Side-chain swaps in an antibody Fv against an EexN family lipoprotein

The surface this antibody covers is a helix and its short tail at the end of the target sequence, which comes from an EexN family lipoprotein of Hyphomicrobiales. Leucine and methionine form a greasy stripe along the helix, with charged residues beside it. All structures and binding changes here are computed, not measured.

Target sequence: MRTLTTIVMLAIGLAGCSEATPPERIYTVDELVADQALVADQIAKCRNDPGALRNTPNCVNAEAADGKSRLERMRKALEG

Starting Fv: VH: QITLKESGPTLVKPTQTLTLTCTVSGFSLTSFGVHWIRQPPGKALEWLGVILYDGNAVYNAAFMSRLTITKDNSKNQVVLTMNNMDPVDTATYYCARYKLSGKLEVYWGQGTLVTVSS VL: DIQMTQSPSSLSASVGDRVTITCKASQDVFNKVAWYQQKPGKAPKLLIYDASSRHTGVPDRFSGSGYGTDFTFTISSLQPEDIATYFCQQLYTFRWTFGQGTKLEIK

Co-folded model of the target and the binder:
């Protein structure tokens, strides 16, 4: 019943500092465009630690998705 | 067929207010914004601002204090008003409609030269 | 604000020459750059959009490339009717900004 064998879900953030969250997968630009909350989260991480994160795949993709989303908002403002 | 045409005075004295009208055809002002862009003789084009489909305007910050863009949707008219004209404001003034969705399409008016001199 | 710095400011070339004009953006504009041809007394004519896409009816000798901050416009074999001023525009963010232009003349 209570098996530690699926450690995958482990000790799971219980000590106030969460246990290991799974490593984030690489999000595509299209996935990030589709999920405003996700792109905002990724952008915040990237811009808070640009020396470490700026050139990582998720940050490159998040900045591209942010640009696409800003362009779509401009298009919508111009064209309804 | 989409057309835009600027009309108004071609000579304005320093300190006077310029009023230009852009008359549009072939599209609705409730569907597209209209931009004002000027070009001083021999110099780069300058984006002045846009009146959006919903009636809100966005301005180039360098001109905000003396520039107003308005429209009348039923008359197909967009109006640029620029206060306190100066000889450096001498330029050809264009109105333009951009379509950003899909392939870029841009329609320009023929432009009107406004000379500011005493 | 995003500045578009274009070079050269003027250029003289012979019919058949390859002509290259550059624009540099002061910030990332991705591919949102357009190139225009403007003849005296006329409104600008769109040639290239999204850095590399030819507008409808534009001859194949006109091309563009670039992404991010560095953009190039090329006429592969200059023709007499190509005498004009050419300039770039970024359409990434307001205020939209234009390069200063390159006046192209035939020797």
């Amino acid at each position: 019943m209570r098996t530690l064998t699926t450690i995958v879900m482990l000790a799971i953030g219980l000590a106030g500092c969460s246990e290991a969250t799974p490593p984030e997968r690489i999000y595509t630009v299209d996935e990030l465009v589709a999920d405003q909350a996700l792109v905002a989260d990724q952008i915040a991480k990237c811009r808070n630690d640009p020396g470490a994160l700026r050139n990582t795949p998720n940050c490159v993709n998040a900045e591209a998705a942010d640009g696409k989303s800003r362009l779509e908002r401009m298009r919508k403002a111009l064209e309804g | 067929q989409i057309t835009l045409k600027e009309s108004g005075p071609t000579l304005v004295k320093p300190t006077q207010t310029l009023t230009l009208t852009c008359t549009v055809s072939g599209f609705s002002l409730t569907s597209f914004g209209v931009h004002w862009i000027r070009q001083p003789p021999g110099k780069a084009l300058e984006w002045l601002g846009v009146i959006l489909y919903d009636g809100n305007a966005v301005y180039n910050a360098a001109f905000m204090s003396r520039l107003t863009i308005t429209k009348d949707n039923s008359k197909n008219q967009v109006v640029l008003t620029m206060n306190n004209m100066d000889p450096v404001d001498t330029a050809t003034y264009y109105c333009a409609r951009y379509k950003l969705s899909g392939k870029l399409e841009v329609y320009w008016g023929q432009g009107t030269l406004v000379t500011v001199s005493s | 604000d995003i500045q578009m710095t274009q070079s050269p400011s003027s250029l003289s070339a012979s019919v058949g020459d390859r002509v290259t004009i550059t624009c540099k953006a002061s910030q990332d504009v991705f591919n949102k750059v357009a190139w225009y041809q403007q003849k005296p007394g006329k409104a600008p004519k769109l040639l290239i959009y999204d850095a590399s896409s030819r507008h409808t009816g534009v001859p194949d000798r006109f091309s563009g490339s670039g992404y991010g901050t560095d953009f190039t416009f090329t006429i592969s074999s200059l023709q007499p009717e190509d005498i004009a001023t050419y300039f770039c525009q970024q359409l990434y963010t307001f205020r939209w900004t234009f390069g200063q232009g390159t006046k192209l003349e035939i020797k």

HC and LC mark the antibody's heavy and light chains, each numbered sequentially. In the starting model, the LC loops lie along the helix from target Glu63 to Leu78, while the HC loops surround target Met74 to Gly80. Each design is built on the best one so far, called the current lead.

With LC L91M in place, the antibody is predicted to bind worse than the starting design. LC Leu91, in CDR-L3, only grazes target Leu71 and Met74, and the methionine variant cannot be placed reliably on the target. The branched leucine may help shape the loop, but its sparse contacts do not explain the loss.

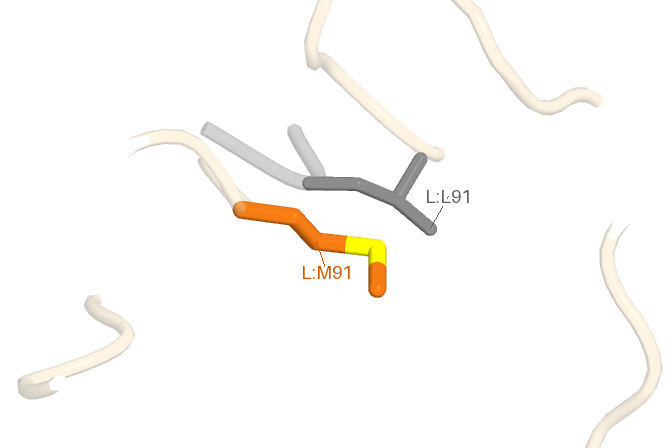
LC L91M, with the old side chain gray and the new one orange; target residues, blue in close-ups, are too distant to appear here. In every panel, a dashed line is a polar contact in that particular model; only those that persist from model to model count as bonds in the text.

The next design combines HC F32W, HC S101W and LC L91W, and in the model it greatly impairs binding. Beforehand, HC Phe32 rests against target Glu79, while HC Ser101 hydrogen-bonds to that glutamate and touches target Arg75. No dependable pose emerges afterward. Three bulky tryptophans may crowd the interface, though none can be blamed individually.

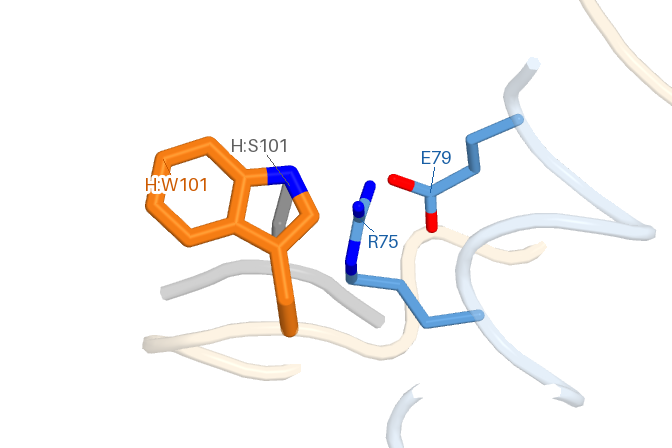
HC S101W near target Arg75 and Glu79, with the variant overlaid on the earlier pose.

Built into the starting design, LC Y92F tightens predicted binding. This CDR-L3 ring lies against target Gly67 and Leu71 both before and after the swap. Glycine leaves a flat patch on a helix where a ring can settle, and removing the hydroxyl plausibly suits this nonpolar spot. This design becomes the current lead.

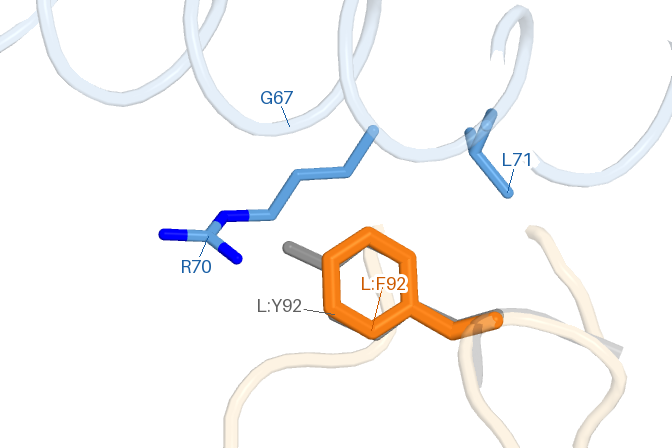
LC Y92F beside target Gly67, Arg70 and Leu71.

With HC F32R and HC Y53D, the antibody is expected to bind far worse than the current lead. HC Phe32 in CDR-H1 contacts target Glu79, and HC Tyr53 in CDR-H2 covers target Ala77 and Gly80. An arginine near a glutamate might look attractive, yet the variant has no convincing bound arrangement. Trading both rings for charges probably sacrifices packing and makes water costlier to shed.

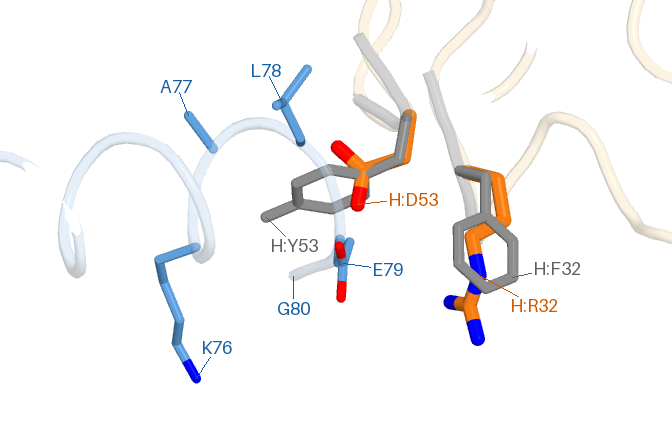
HC Y53D and HC F32R overlaid on the earlier pose, with target Lys76 through Gly80.

Modeled next is LC F92W, which appears to impair binding. The tryptophan keeps the contacts with target Gly67 and Leu71 and adds packing and a backbone hydrogen bond to target Arg70. However, LC Phe30 loses its contact with target Gly67. The larger ring may displace this neighbor, so new contacts need not mean a better design.

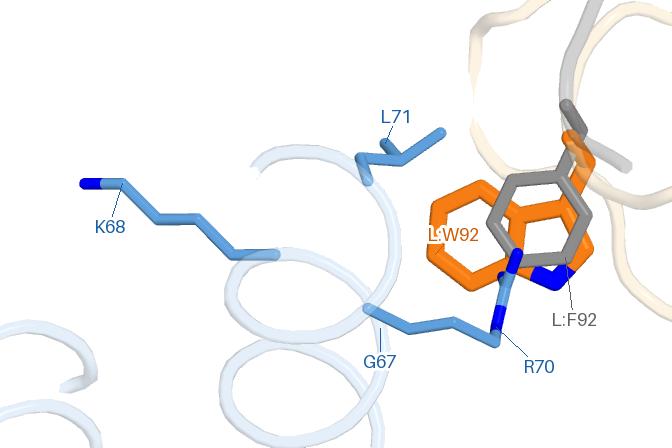
LC F92W among target Gly67, Lys68, Arg70 and Leu71.

Introduced together, HC K103P and LC R95P strengthen computed binding. These positions, in CDR-H3 and CDR-L3, have no lasting contact with the target before or after. Elsewhere, HC Ser31 gains a backbone-to-backbone hydrogen bond with target Gly80, and HC Tyr53 reaches target Glu79. The prolines may steady the loops, or losing two positive charges may help near a helix rich in lysine and arginine. Their effects cannot be separated, and both join the current lead.

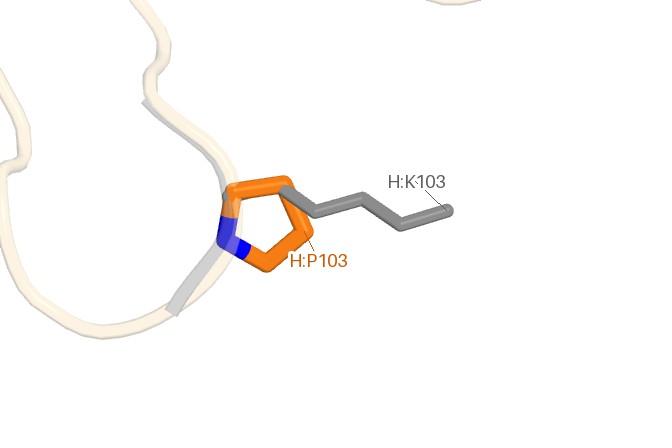
HC K103P, with no target residue near enough to be drawn.

Carrying LC F92T, the antibody is predicted to bind far worse. The ring that covers target Gly67 and Leu71 is gone, and no trustworthy pose remains. Threonine is short and polar, and likely cannot fill the space above the glycine.

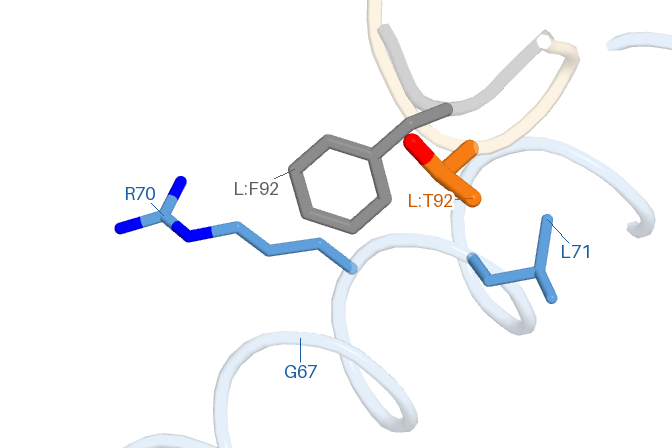
LC F92T with target Gly67, Arg70 and Leu71.

A design with HC L100R, LC F30Y and LC F92I sharply impairs modeled binding. In the current lead, HC Leu100 of CDR-H3 nestles among target Met74, Arg75 and Leu78, and its backbone bonds to target Glu79. The two LC rings cover target Ala64, Gly67 and Leu71 between them. The variant's placement is uncertain. Burying a positive charge beside target Arg75 is a plausible cause, but the LC swaps may contribute too.

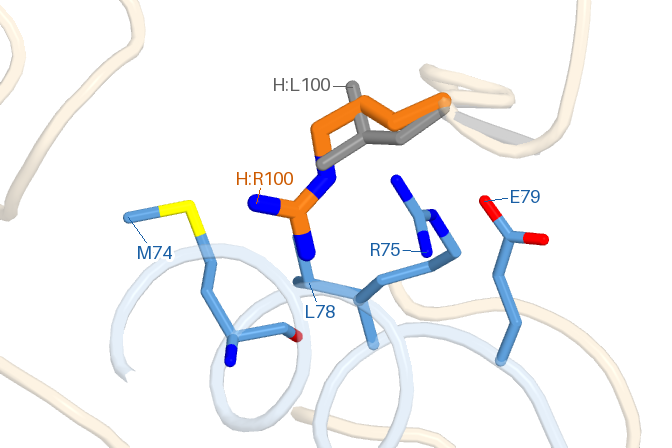
HC L100R superimposed on the earlier pose, with target Met74, Arg75, Leu78 and Glu79.

Added to the current lead, LC L91Y and LC F94V greatly loosen predicted binding. LC Phe94 normally presses on target Met74 and Leu78, and the new contacts cannot be assigned with confidence. Valine may fall short of that stripe, while tyrosine may fit poorly in place of LC Leu91.

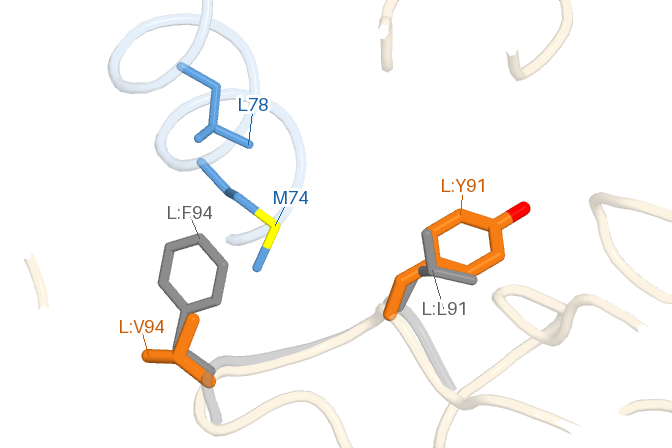
LC F94V and LC L91Y overlaid on the earlier pose, with target Met74 and Leu78.

With LC F92W, now alongside the two prolines, the antibody is again expected to bind worse. The tryptophan touches target Gly67 and Leu71, this time without the bond to target Arg70, and LC Phe30 once more loses target Gly67. The repeat supports the idea that the two rings compete for room.

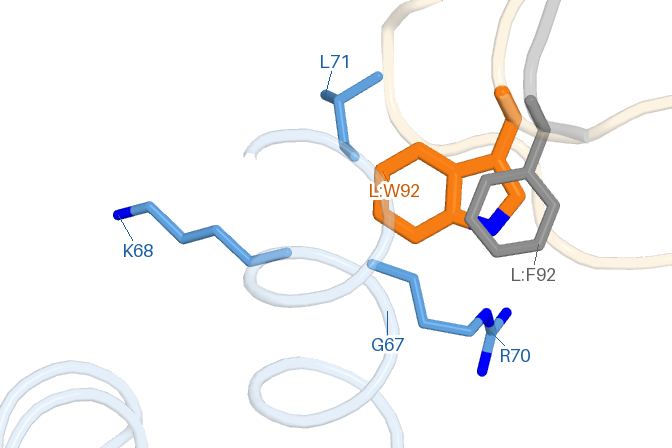
LC F92W in the proline-bearing design, with target Gly67, Lys68, Arg70 and Leu71.

The swap modeled here is LC W96Y, and it appears to impair binding severely. LC Trp96 of CDR-L3 sits against target Met74 and Leu78, whereas the tyrosine variant finds no reliable pose. A smaller ring bearing a hydroxyl probably cannot replace the broad indole on this hydrophobic patch.

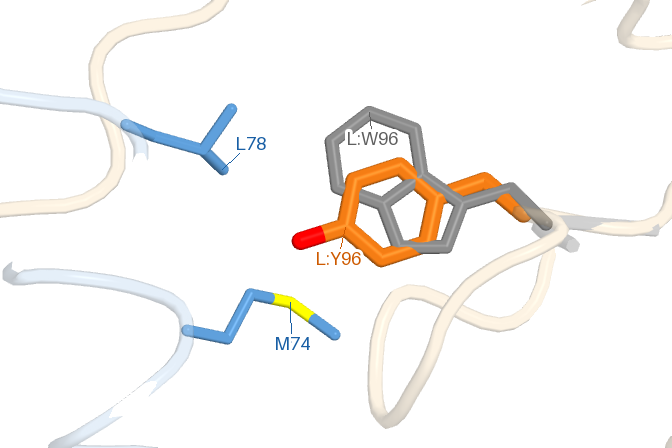
LC W96Y superimposed on the earlier pose, with target Met74 and Leu78.

Engineered into the current lead, HC Y53I, LC F30M and LC T93S tighten predicted binding. HC Ile53 forms a backbone-to-backbone hydrogen bond with target Ala77 and still touches target Glu79, though no longer Gly80. LC Met30, in CDR-L1, keeps target Gly67 but gives up Ala64, and LC Ser93 just brushes target Met74. HC Ser31 also loses its bond to target Gly80, and HC Ser101 its packing on target Arg75. The new backbone bond may reflect a better seating of the helix end, but the contacts do not fully explain the gain. All three swaps are carried forward, with none credited alone.

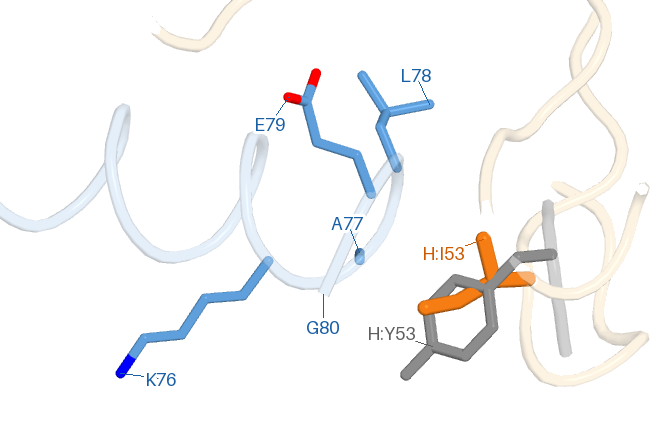
HC Y53I beside target Lys76 through Gly80.

With HC S101R in place, the antibody is predicted to bind about the same. The backbone bond to target Glu79 survives, while the serine's side-chain bond disappears. Arginine bonds to the backbone of target Gly80 and leans on target Arg75, bringing like charges together. Gains and costs may cancel, and the current lead keeps serine.

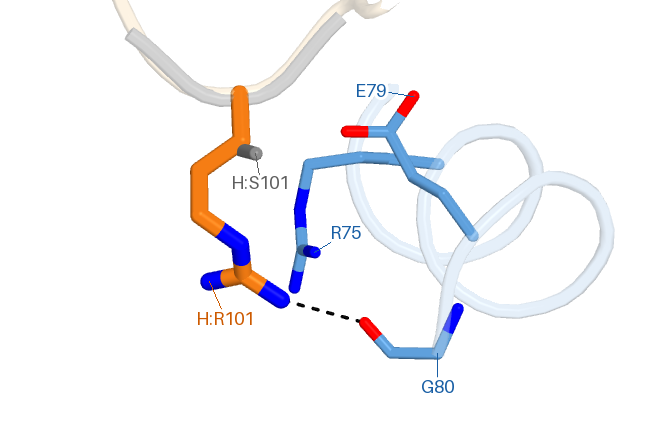
HC S101R with target Arg75, Glu79 and Gly80.

Modeled together, HC F32H, LC K32V and LC F94M appear to leave binding largely unaffected. Each keeps its partners: HC His32 meets target Glu79, LC Val32 meets target Leu71, and LC Met94 meets target Met74 and Leu78. HC Ser101 gains a hydrogen bond to target Arg75. Methionine seems long and greasy enough to stand in for phenylalanine here, but these swaps are not adopted.

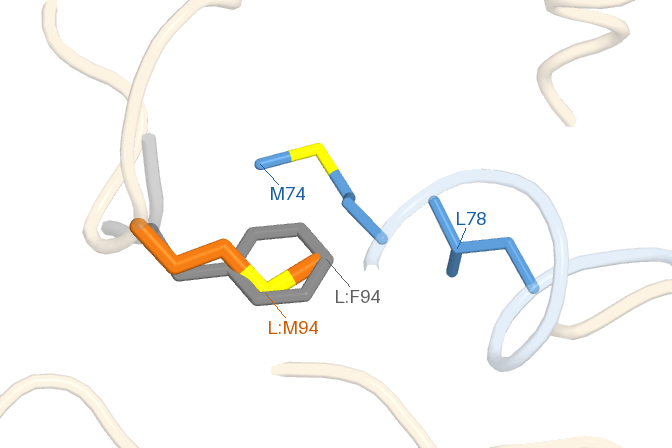
LC F94M against target Met74 and Leu78.

Placed in the current lead, HC I53W roughly preserves computed binding. Tryptophan hydrogen-bonds to the backbone of target Lys76 and Ala77 and spreads over target Leu78, Glu79 and Gly80, while HC Ser31 regains its bond to target Gly80. Extra contact around a possibly mobile tail may be worth little, and isoleucine stays.

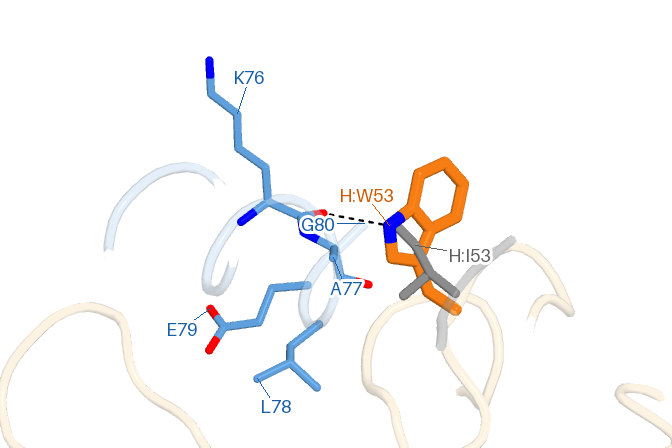
HC I53W beside target Lys76 through Gly80.

With LC S93T restoring the starting residue, expected binding is about the same. Threonine skims target Arg70 as well as Met74, so this position remains peripheral. The result suggests that the earlier three-swap gain owes more to HC Y53I, LC F30M or both. Serine is retained.

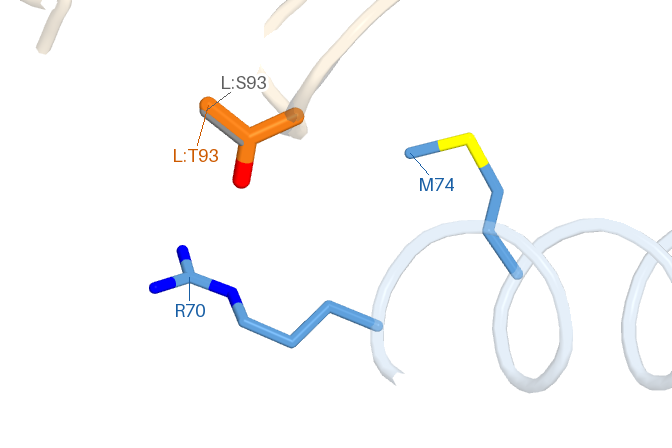
LC S93T near target Arg70 and Met74.

The model for HC S101N shows binding essentially unchanged, and the current lead stands. Asparagine loses the side-chain hydrogen bond to target Glu79 but keeps the backbone one. Serine, arginine and asparagine all share that backbone bond, which may be why they fare alike.

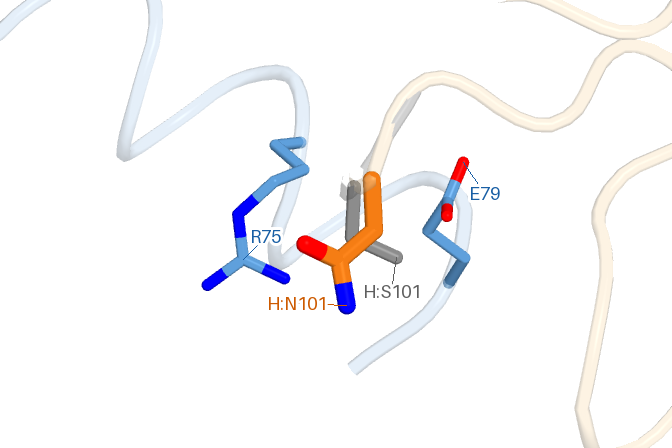
HC S101N near target Arg75 and Glu79.

The best design overall carries HC Y53I and K103P with LC F30M, Y92F, T93S and R95P. It is predicted to bind far better than the start, with moderate confidence in the modeled interface.

Final Fv: VH: QITLKESGPTLVKPTQTLTLTCTVSGFSLTSFGVHWIRQPPGKALEWLGVILIDGNAVYNAAFMSRLTITKDNSKNQVVLTMNNMDPVDTATYYCARYKLSGPLEVYWGQGTLVTVSS VL: DIQMTQSPSSLSASVGDRVTITCKASQDVMNKVAWYQQKPGKAPKLLIYDASSRHTGVPDRFSGSGYGTDFTFTISSLQPEDIATYFCQQLFSFPWTFGQGTKLEIK

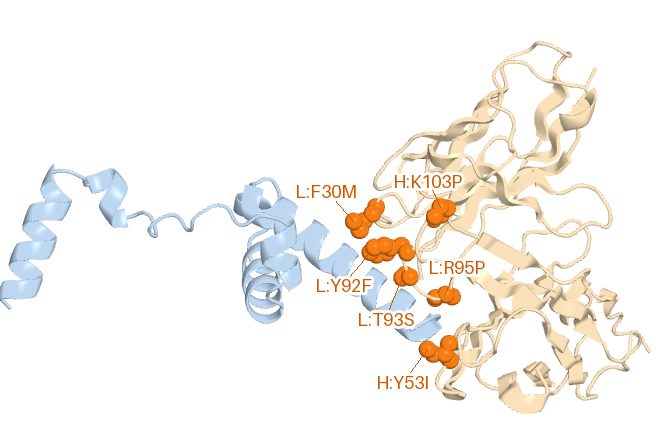
The whole final complex, with the target pale blue, the antibody pale orange and side chains that differ from the start as orange spheres.

The predictions favor hydrophobic cover for target Met74 and Leu78, supplied by HC Leu100, LC Trp96 and a sizable nonpolar residue at LC 94, with HC His35, Val50 and Leu52 also surrounding target Leu78. Over target Gly67 and Leu71, they prefer phenylalanine at LC 92 to tyrosine, tryptophan and especially threonine. The helix end and tail are held by backbone hydrogen bonds from HC Gly33, Ile53, Leu100 and Ser101, with some freedom of side chain at HC 53 and 101. Prolines at HC 103 and LC 95 are favored as a pair. The models argue against replacing LC Leu91 or shrinking LC Trp96 and, from combined swaps only, against adding several tryptophans at once or putting charges at HC 32, 53 and 100.